Student: The target is type II secretion system protein N: MDINQLQVKDQVCASLIGNASWLDAKLQPPVGSWLDLQHFHANLSCENQQPVLITDPANILALDVRATVNAAGKLQVSGTLKPAAELPAEVHQAMQFVGAPDAEGRYRLNF

The starting minibinder is: NRSSSSIIALFASAAAESAREVFSEFRRRFEERRRRGGGEEEEEKDEEQYLLLKGFLMSIIAMMLL

Predicted complex (target, then binder):
């Protein structure tokens, strides 16, 4: 994580310019082999005095989401994903539990 | 700056805690269905798989912040 600018006043996010990343990302599903997810990148900012993370969609999941923390301290995420065709079949099968894809094949997230 | 670290740390902590809560709910439903002798409702299985996916996505966000 690389923070280029962060100003906090009275425990609120007054200004934030930064980058977050997870390089050489791997996930172990409950069954099966490690999934190689390569890299994720995101920008950090302040919105409504709260820190916000917005992913760069140039990743193997085309993960294009906005993440915030609500007043109850819980993570909120909204956006889309479209796993790359070369990912294993079990990844693509899991997308069916998210819902129907849009006309461009993207799956909507809101959690 | 200690204040700066606290806000980013709270964001990372919220992401990790949210993932843990989702994985705990998945495990609870999975074990409850097993104890019932294999609960064969497809909607329950679909909801469990969605919880698992949700937890993985939250984990990706948490890892970027660490």
């Amino acid at each position: 994580m690389d923070i280029n600018q962060l100003q906090v006043k009275d425990q609120v996010c007054a200004s934030l310019i930064g980058n977050a990343s997870w390089l050489d990302a791997k996930l172990q599903p409950p069954v099966g082999s490690w999934l190689d997810l390569q890299h994720f990148h995101a920008n950090l900012s302040c919105e409504n005095q709260q820190p916000v993370l917005i992913t760069d969609p140039a990743n193997i999941l085309a993960l294009d989401v906005r993440a915030t923390v609500n007043a109850a301290g819980k993570l909120q995420v909204s956006g889309t994903l479209k796993p790359a065709a070369e990912l294993p079949a079990e990844v693509h099968q899991a997308m069916q539990f998210v819902g129907a894809p849009d006309a461009e094949g993207r799956y909507r997230l809101n959690f | 700056n200690r204040s700066s670290s606290s806000i980013i740390a709270l964001f990372a902590s919220a992401a990790a805690e949210s993932a843990r809560e989702v994985f705990s709910e998945f495990r609870r439903r999975f074990e409850e269905r097993r104890r019932r002798g294999g609960g064969e409702e497809e909607e329950e299985k679909d909801e469990e798989q969605y919880l698992l996916l949700k937890g993985f996505l939250m984990s990706i966000i948490a890892m970027m912040l660490l």

Tutor: Every structure and binding outcome here is a prediction, with no measurement behind it.

Student: The first step makes S3N, Y50S and M63L in the binder. S3 grazes target V8, while Y50 rests on target F97 and V98, and M63 on target W22. Is predicted binding tighter or looser?

Tutor: Looser, so the start stays. N3 has no stable contact, L63 keeps target W22, and S50 hardly reaches target F97. Losing the tyrosine's packing may be the cost, though it isn't isolated.

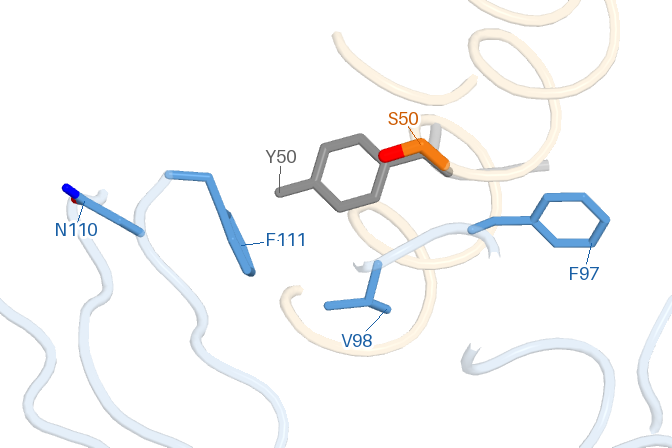
Y50S near target F97 and V98, with the old side chain gray, the new orange and the target blue. Here and below, any dashes link polar atoms that lie close in one sampled model; the text follows the consensus of the predictions, so the two can differ.

Student: In binder helix 2, D46 touches target F97, and M64 nestles among target W22, F40, A42 and L53. Should D46L with M64T be avoided?

Tutor: Yes, predicted binding drops sharply. No reliable pose emerges; threonine may be too short and polar for methionine's pocket.

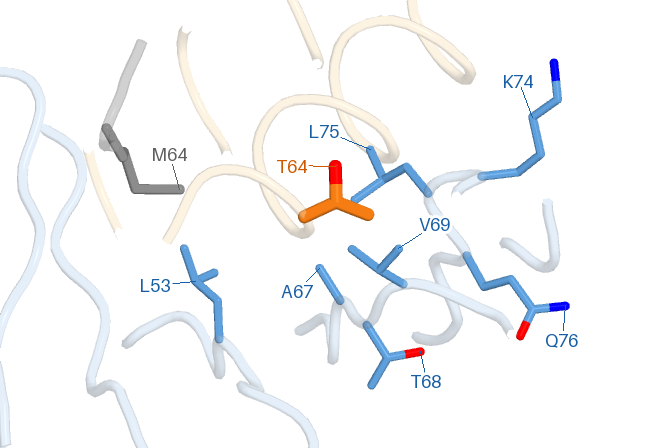
M64T overlaid on the earlier pose, with target L53, A67 and L75.

Student: F11, in helix 1, lies against target P51, L53, V69 and L75; M58 meets target L75 and F111. Should I expect F11R with M58W to leave binding intact?

Tutor: Expect a large change for the worse. The binder's placement becomes uncertain, perhaps from burying a charge or from tryptophan's bulk.

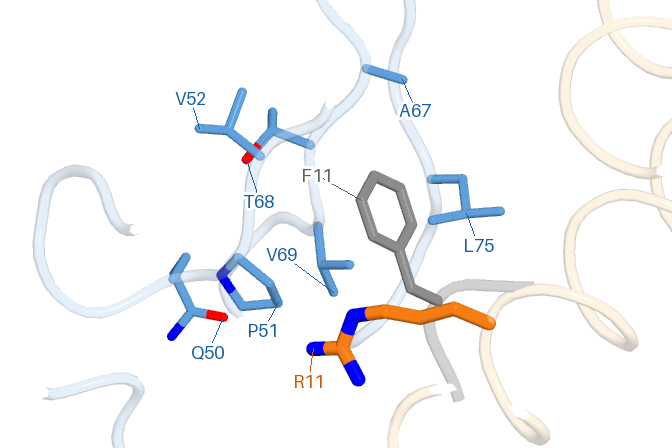
F11R with target P51, V69 and L75.

Student: F11W, M58W and M63V alter those same sites and a contact with target W22. Stronger or weaker?

Tutor: Much weaker, as modelled, again without a dependable pose. Crowding is plausible, but both steps include M58W, so position 11 can't be singled out.

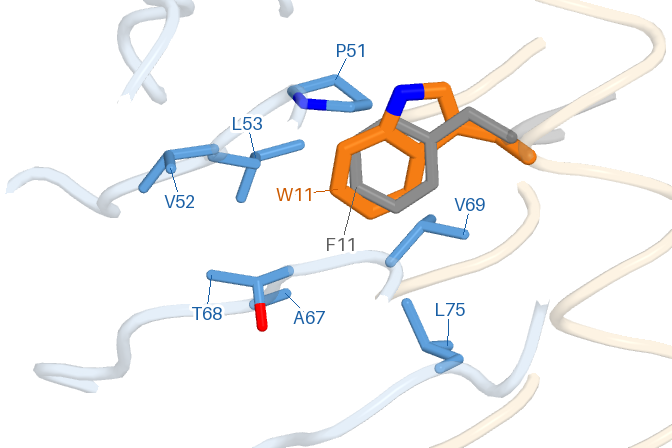
F11W with target P51, L53 and V69.

Student: E21 forms a salt bridge with target K74, D46 meets target F97, and M64 fills its pocket. Do E21I, D46Y and M64N bind tighter or looser?

Tutor: Far looser in the prediction, with no trustworthy pose. A short polar residue at 64 is again a suspect.

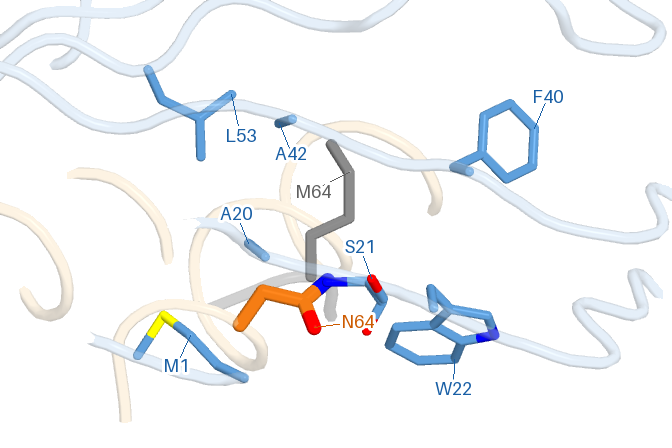
M64N with target W22, F40 and A42.

Student: In helix 2, F56 covers target L27, P29 and P30, and L57 touches target L109 and F111. Should F56I with L57V be avoided?

Tutor: No, predicted binding improves, and both carry forward. I56 keeps target L27 and P29, V57 meets target L63 and F111, and binder F23 and F26 gain target P30. Smaller side chains may let helix 1 settle against that loop.

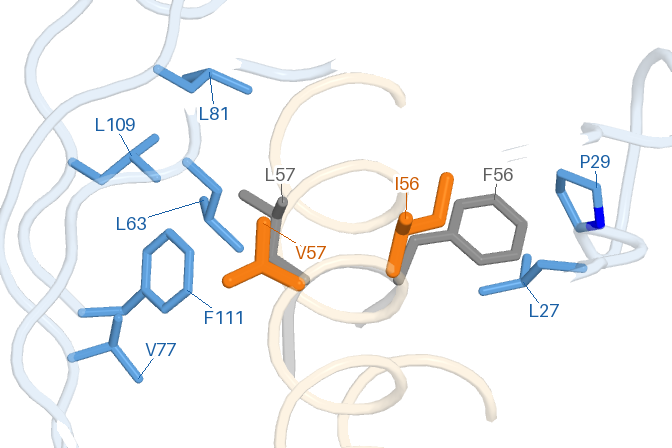
F56I and L57V with target L27, P29, L63 and F111.

Student: S18 hydrogen-bonds to the backbone of target L75. Should S18E change binding?

Tutor: Expect it to stay about intact; the mutation isn't kept. Glutamate finds no lasting partner, suggesting that the hydrogen bond is dispensable.

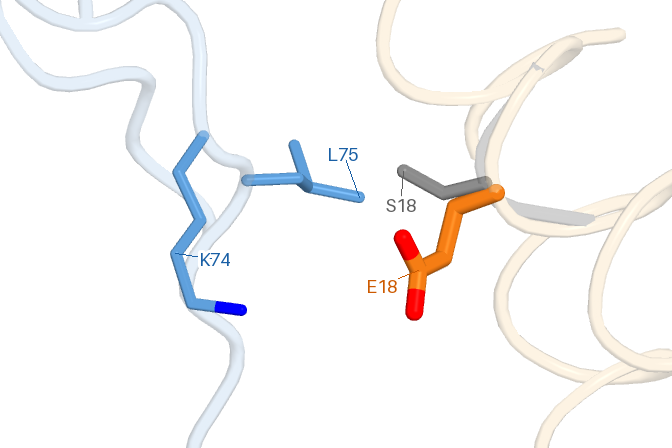
S18E beside target K74 and L75.

Student: Y50 now leans on target F111. Is Y50R stronger or weaker than the best design so far?

Tutor: Stronger by prediction, and it's kept. Arginine hydrogen-bonds to the backbone of target F97, so a long hydrogen-bond donor may provide reach that serine lacks.

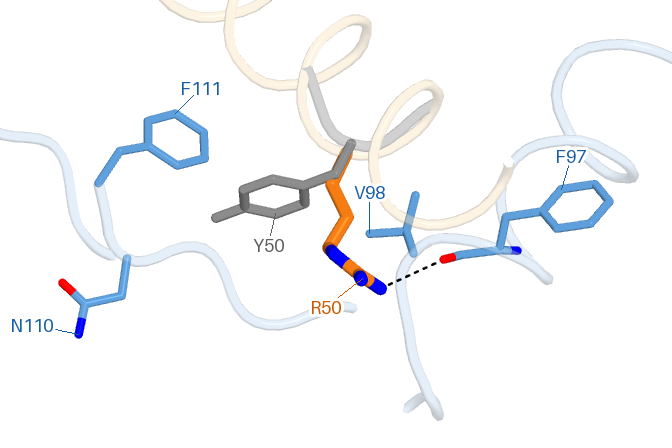
Y50R near target F97, V98 and F111.

Student: S4, early in helix 1, just brushes target L6. Is S4V tighter or looser?

Tutor: Neither; computed affinity is similar, so serine stays. Valine does sit against target L6, apparently to little benefit.

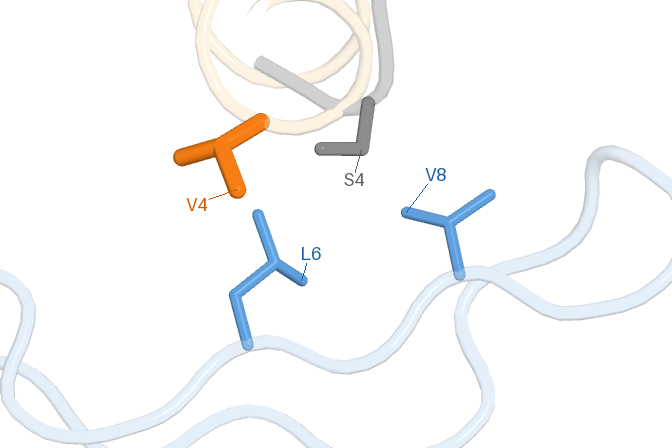
S4V near target L6 and V8.

Student: I56 touches target L27 and P29, and I60 sits among target W22, L37, F40 and L63. Should I avoid I56V with I60W?

Tutor: Yes, modelled binding falls steeply, leaving no credible pose. Tryptophan probably overfills isoleucine's pocket, though trimming position 56 may contribute.

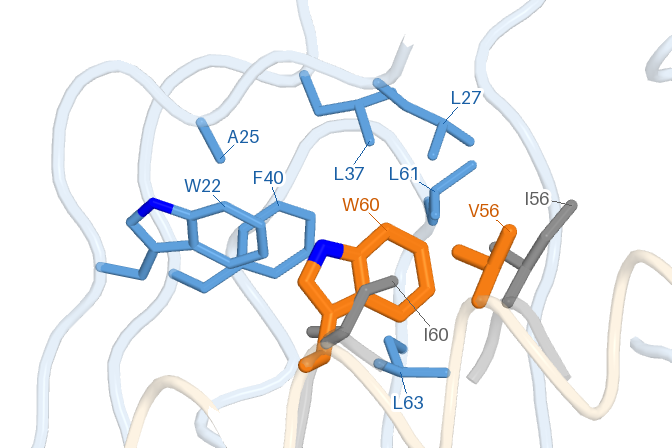
I60W and I56V with target W22, L27, F40 and L63.

Student: Binder L53 contacts target L81, V98 and L109. Should I expect L53Y to change binding?

Tutor: Yes, for the worse in the prediction, so leucine stays. Tyrosine keeps target V98 and L109 but loses L81; its larger, polar-tipped ring may fit this greasy patch poorly.

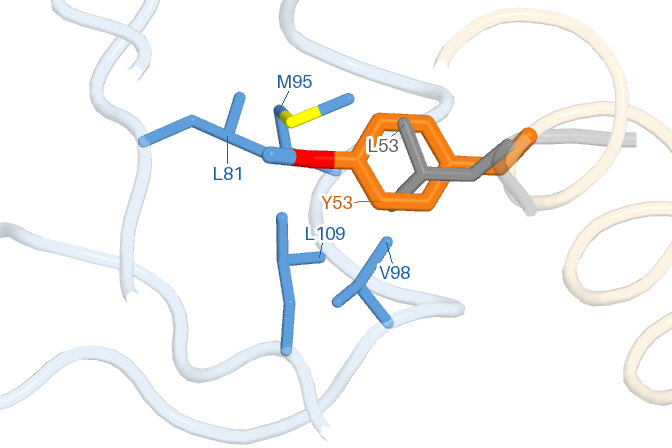
L53Y with target L81, V98 and L109.

Student: F11 has its broad hydrophobic patch, and E21 pairs with target K74. Is F11L with E21Q stronger or weaker?

Tutor: Neither; it's predicted about on par and isn't adopted. L11 retains target P51 and T68, the salt bridge disappears, and binder L65 gains target L44. A smaller hydrophobe seems tolerable at 11, and the charge pair looks optional.

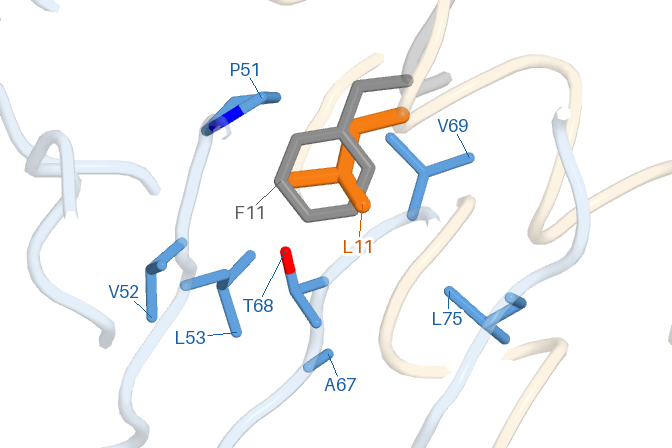
F11L with target P51, T68 and V69.

Student: F30 in helix 1 touches target V31; I61 in helix 2 touches target A67 and V77. Tighter or looser with F30L and I61Y?

Tutor: Far looser, as computed. L30 only skims target V31, while Y61 shifts toward target L53 and hydrogen-bonds to target T55 and the V65 backbone. Those bonds may not repay the disturbed packing, but either mutation could be responsible.

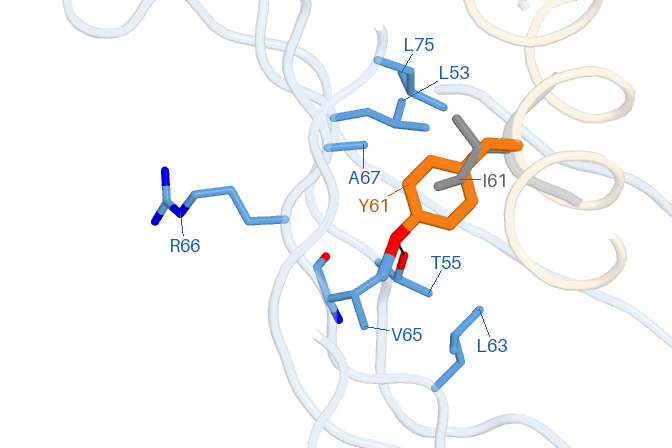
I61Y with target L53, T55, V65 and A67.

Student: S13 has no regular partner, A14 touches target V69, and Q49 touches target F97. Should S13R, A14I and Q49A be avoided?

Tutor: No, together they boost predicted binding, and all are kept. I14 spans target V69, G73 and L75, A49 retains target F97, and R13 has no stable contact here. Extra hydrophobic coverage at 14 is a likely reason, though not isolated.

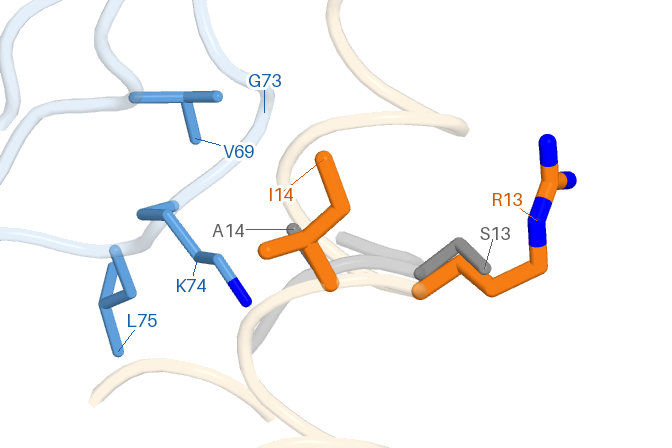
A14I and S13R with target V69, G73 and L75.

Student: Binder L52 meets target P30, binder L53 occupies its greasy patch, and M63 meets target W22. Should L52Y, L53I and M63E leave binding intact?

Tutor: Intact, the prediction says, and none is retained. Y52 reaches target P29, V91 and A94; I53 meets target A94, M95 and V98; E63 still touches target W22. This looks like an even trade of contacts.

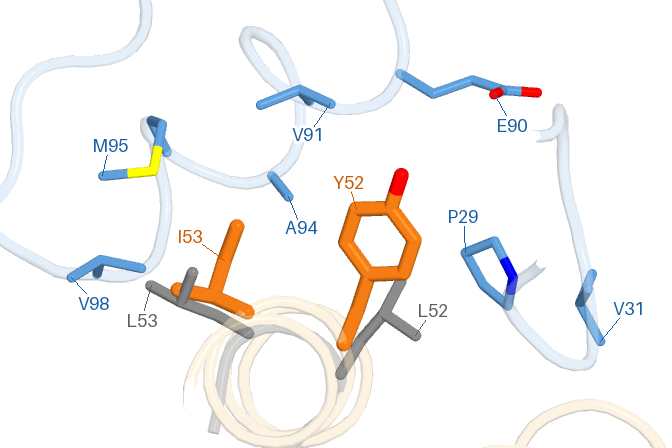
L53I and L52Y with target P29, A94 and V98.

Student: L52 still meets target P30, G55 has no consistent contact, and S59 grazes target L27. Stronger or weaker with L52Y, G55F and S59Q?

Tutor: About on par in the model, so these aren't kept either. Y52 touches target P29, V31 and A94, F55 covers target L27, P29 and P30, and Q59 meets target L27. Binder I56 and V57 lose some packing, possibly cancelling the gains.

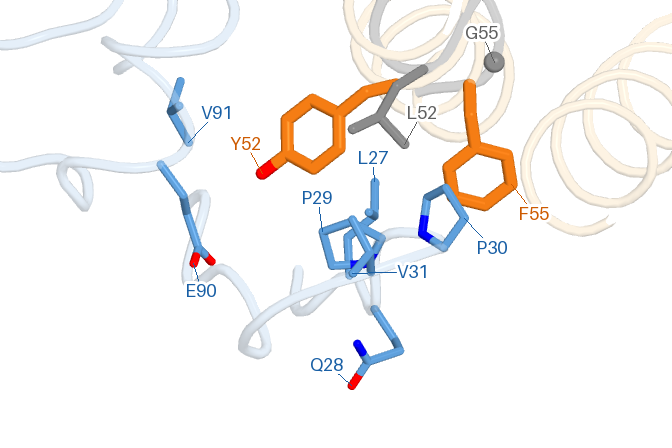
L52Y and G55F with target L27, P29, P30 and V31.

Student: S6, in helix 1, makes no lasting contact. Is S6R tighter or looser?

Tutor: Tighter by prediction, and it joins the best design so far. R6 merely brushes target Q11, which explains little. The benefit may be indirect: binder S4 gains a hydrogen bond to the backbone of target S15, and I8 trades target M1 for L16 and L44.

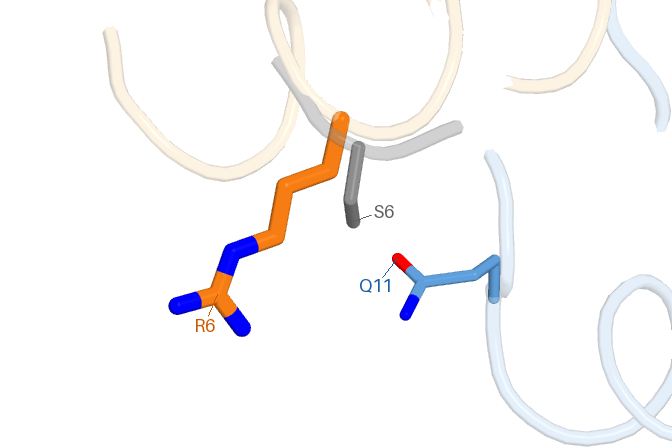
S6R near target Q11.

Student: M64 lies against target S21, F40, H41, A42 and L53. Should M64R be avoided?

Tutor: Yes, expected binding plummets. Arginine loses the pocket contacts and only skims target S21 and W22. This lone mutation supports what the threonine and asparagine variants suggest: the pocket prefers a nonpolar occupant.

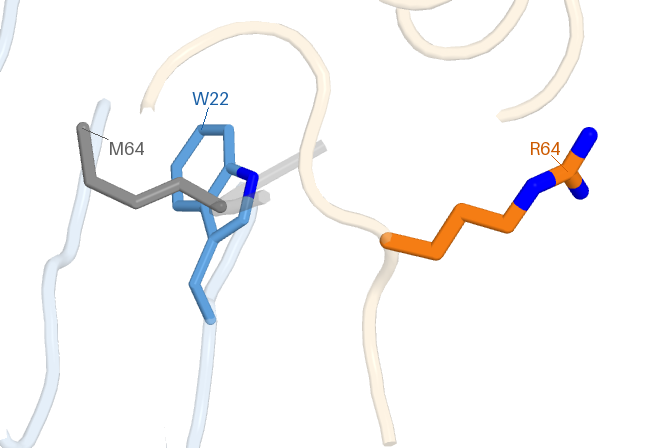
M64R near target W22, with the old binder overlaid on the new pose.

Student: G55 still lacks a partner, and M63 rests on target W22. Should I expect G55F with M63E to change binding?

Tutor: Expect a change for the worse. F55 covers target L27, P29 and P30, and E63 keeps target W22, but binder S4 loses its hydrogen bond and L10 loses target Q7 and V8. Both mutations appear in earlier neutral combinations, so context probably matters.

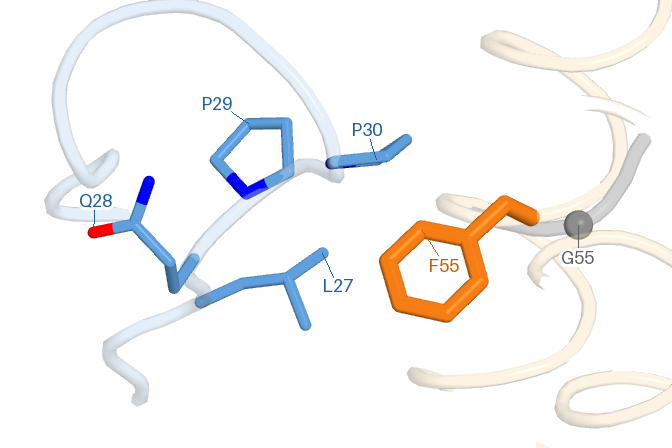
G55F with target L27, P29 and P30.

Student: Which design is best overall?

Tutor: The one carrying S6R, S13R, A14I, Q49A, Y50R, F56I and L57V: NRSSSRIIALFARIAAESAREVFSEFRRRFEERRRRGGGEEEEEKDEEARLLLKGIVMSIIAMMLL

It is predicted to bind far better than the start, with a confidently modelled interface. There, binder R13 hydrogen-bonds to target N4 and Q7, and R50 rests against target V98.

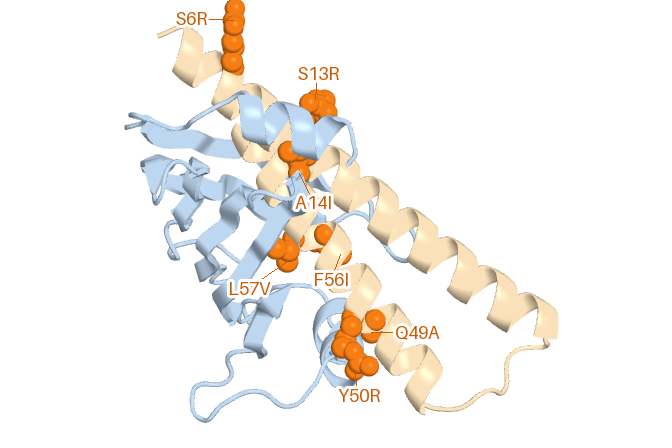
The final complex, with the target pale blue, the binder pale orange and mutated side chains as orange spheres.

Student: What does this target want from a binder?

Tutor: The predictions favor a closely fitted hydrophobic face across both helices. On helix 2, that means methionine at 64 by target F40 and A42, and medium-sized aliphatic residues at 53, 56, 57, 60 and 61. On helix 1, it means phenylalanine or leucine at 11 by target P51, and probably isoleucine at 14 by target V69 and L75. Arginine suits the flanking positions 6 and 50, and perhaps 13, while the polar contacts at 18 and 21 seem optional.

They disfavor charged or polar residues at 64 and tyrosine at 53. With less certainty, because those mutations come in groups, they also argue against larger rings at 11, 58, 60 and 61, arginine at 11, and serine at 50.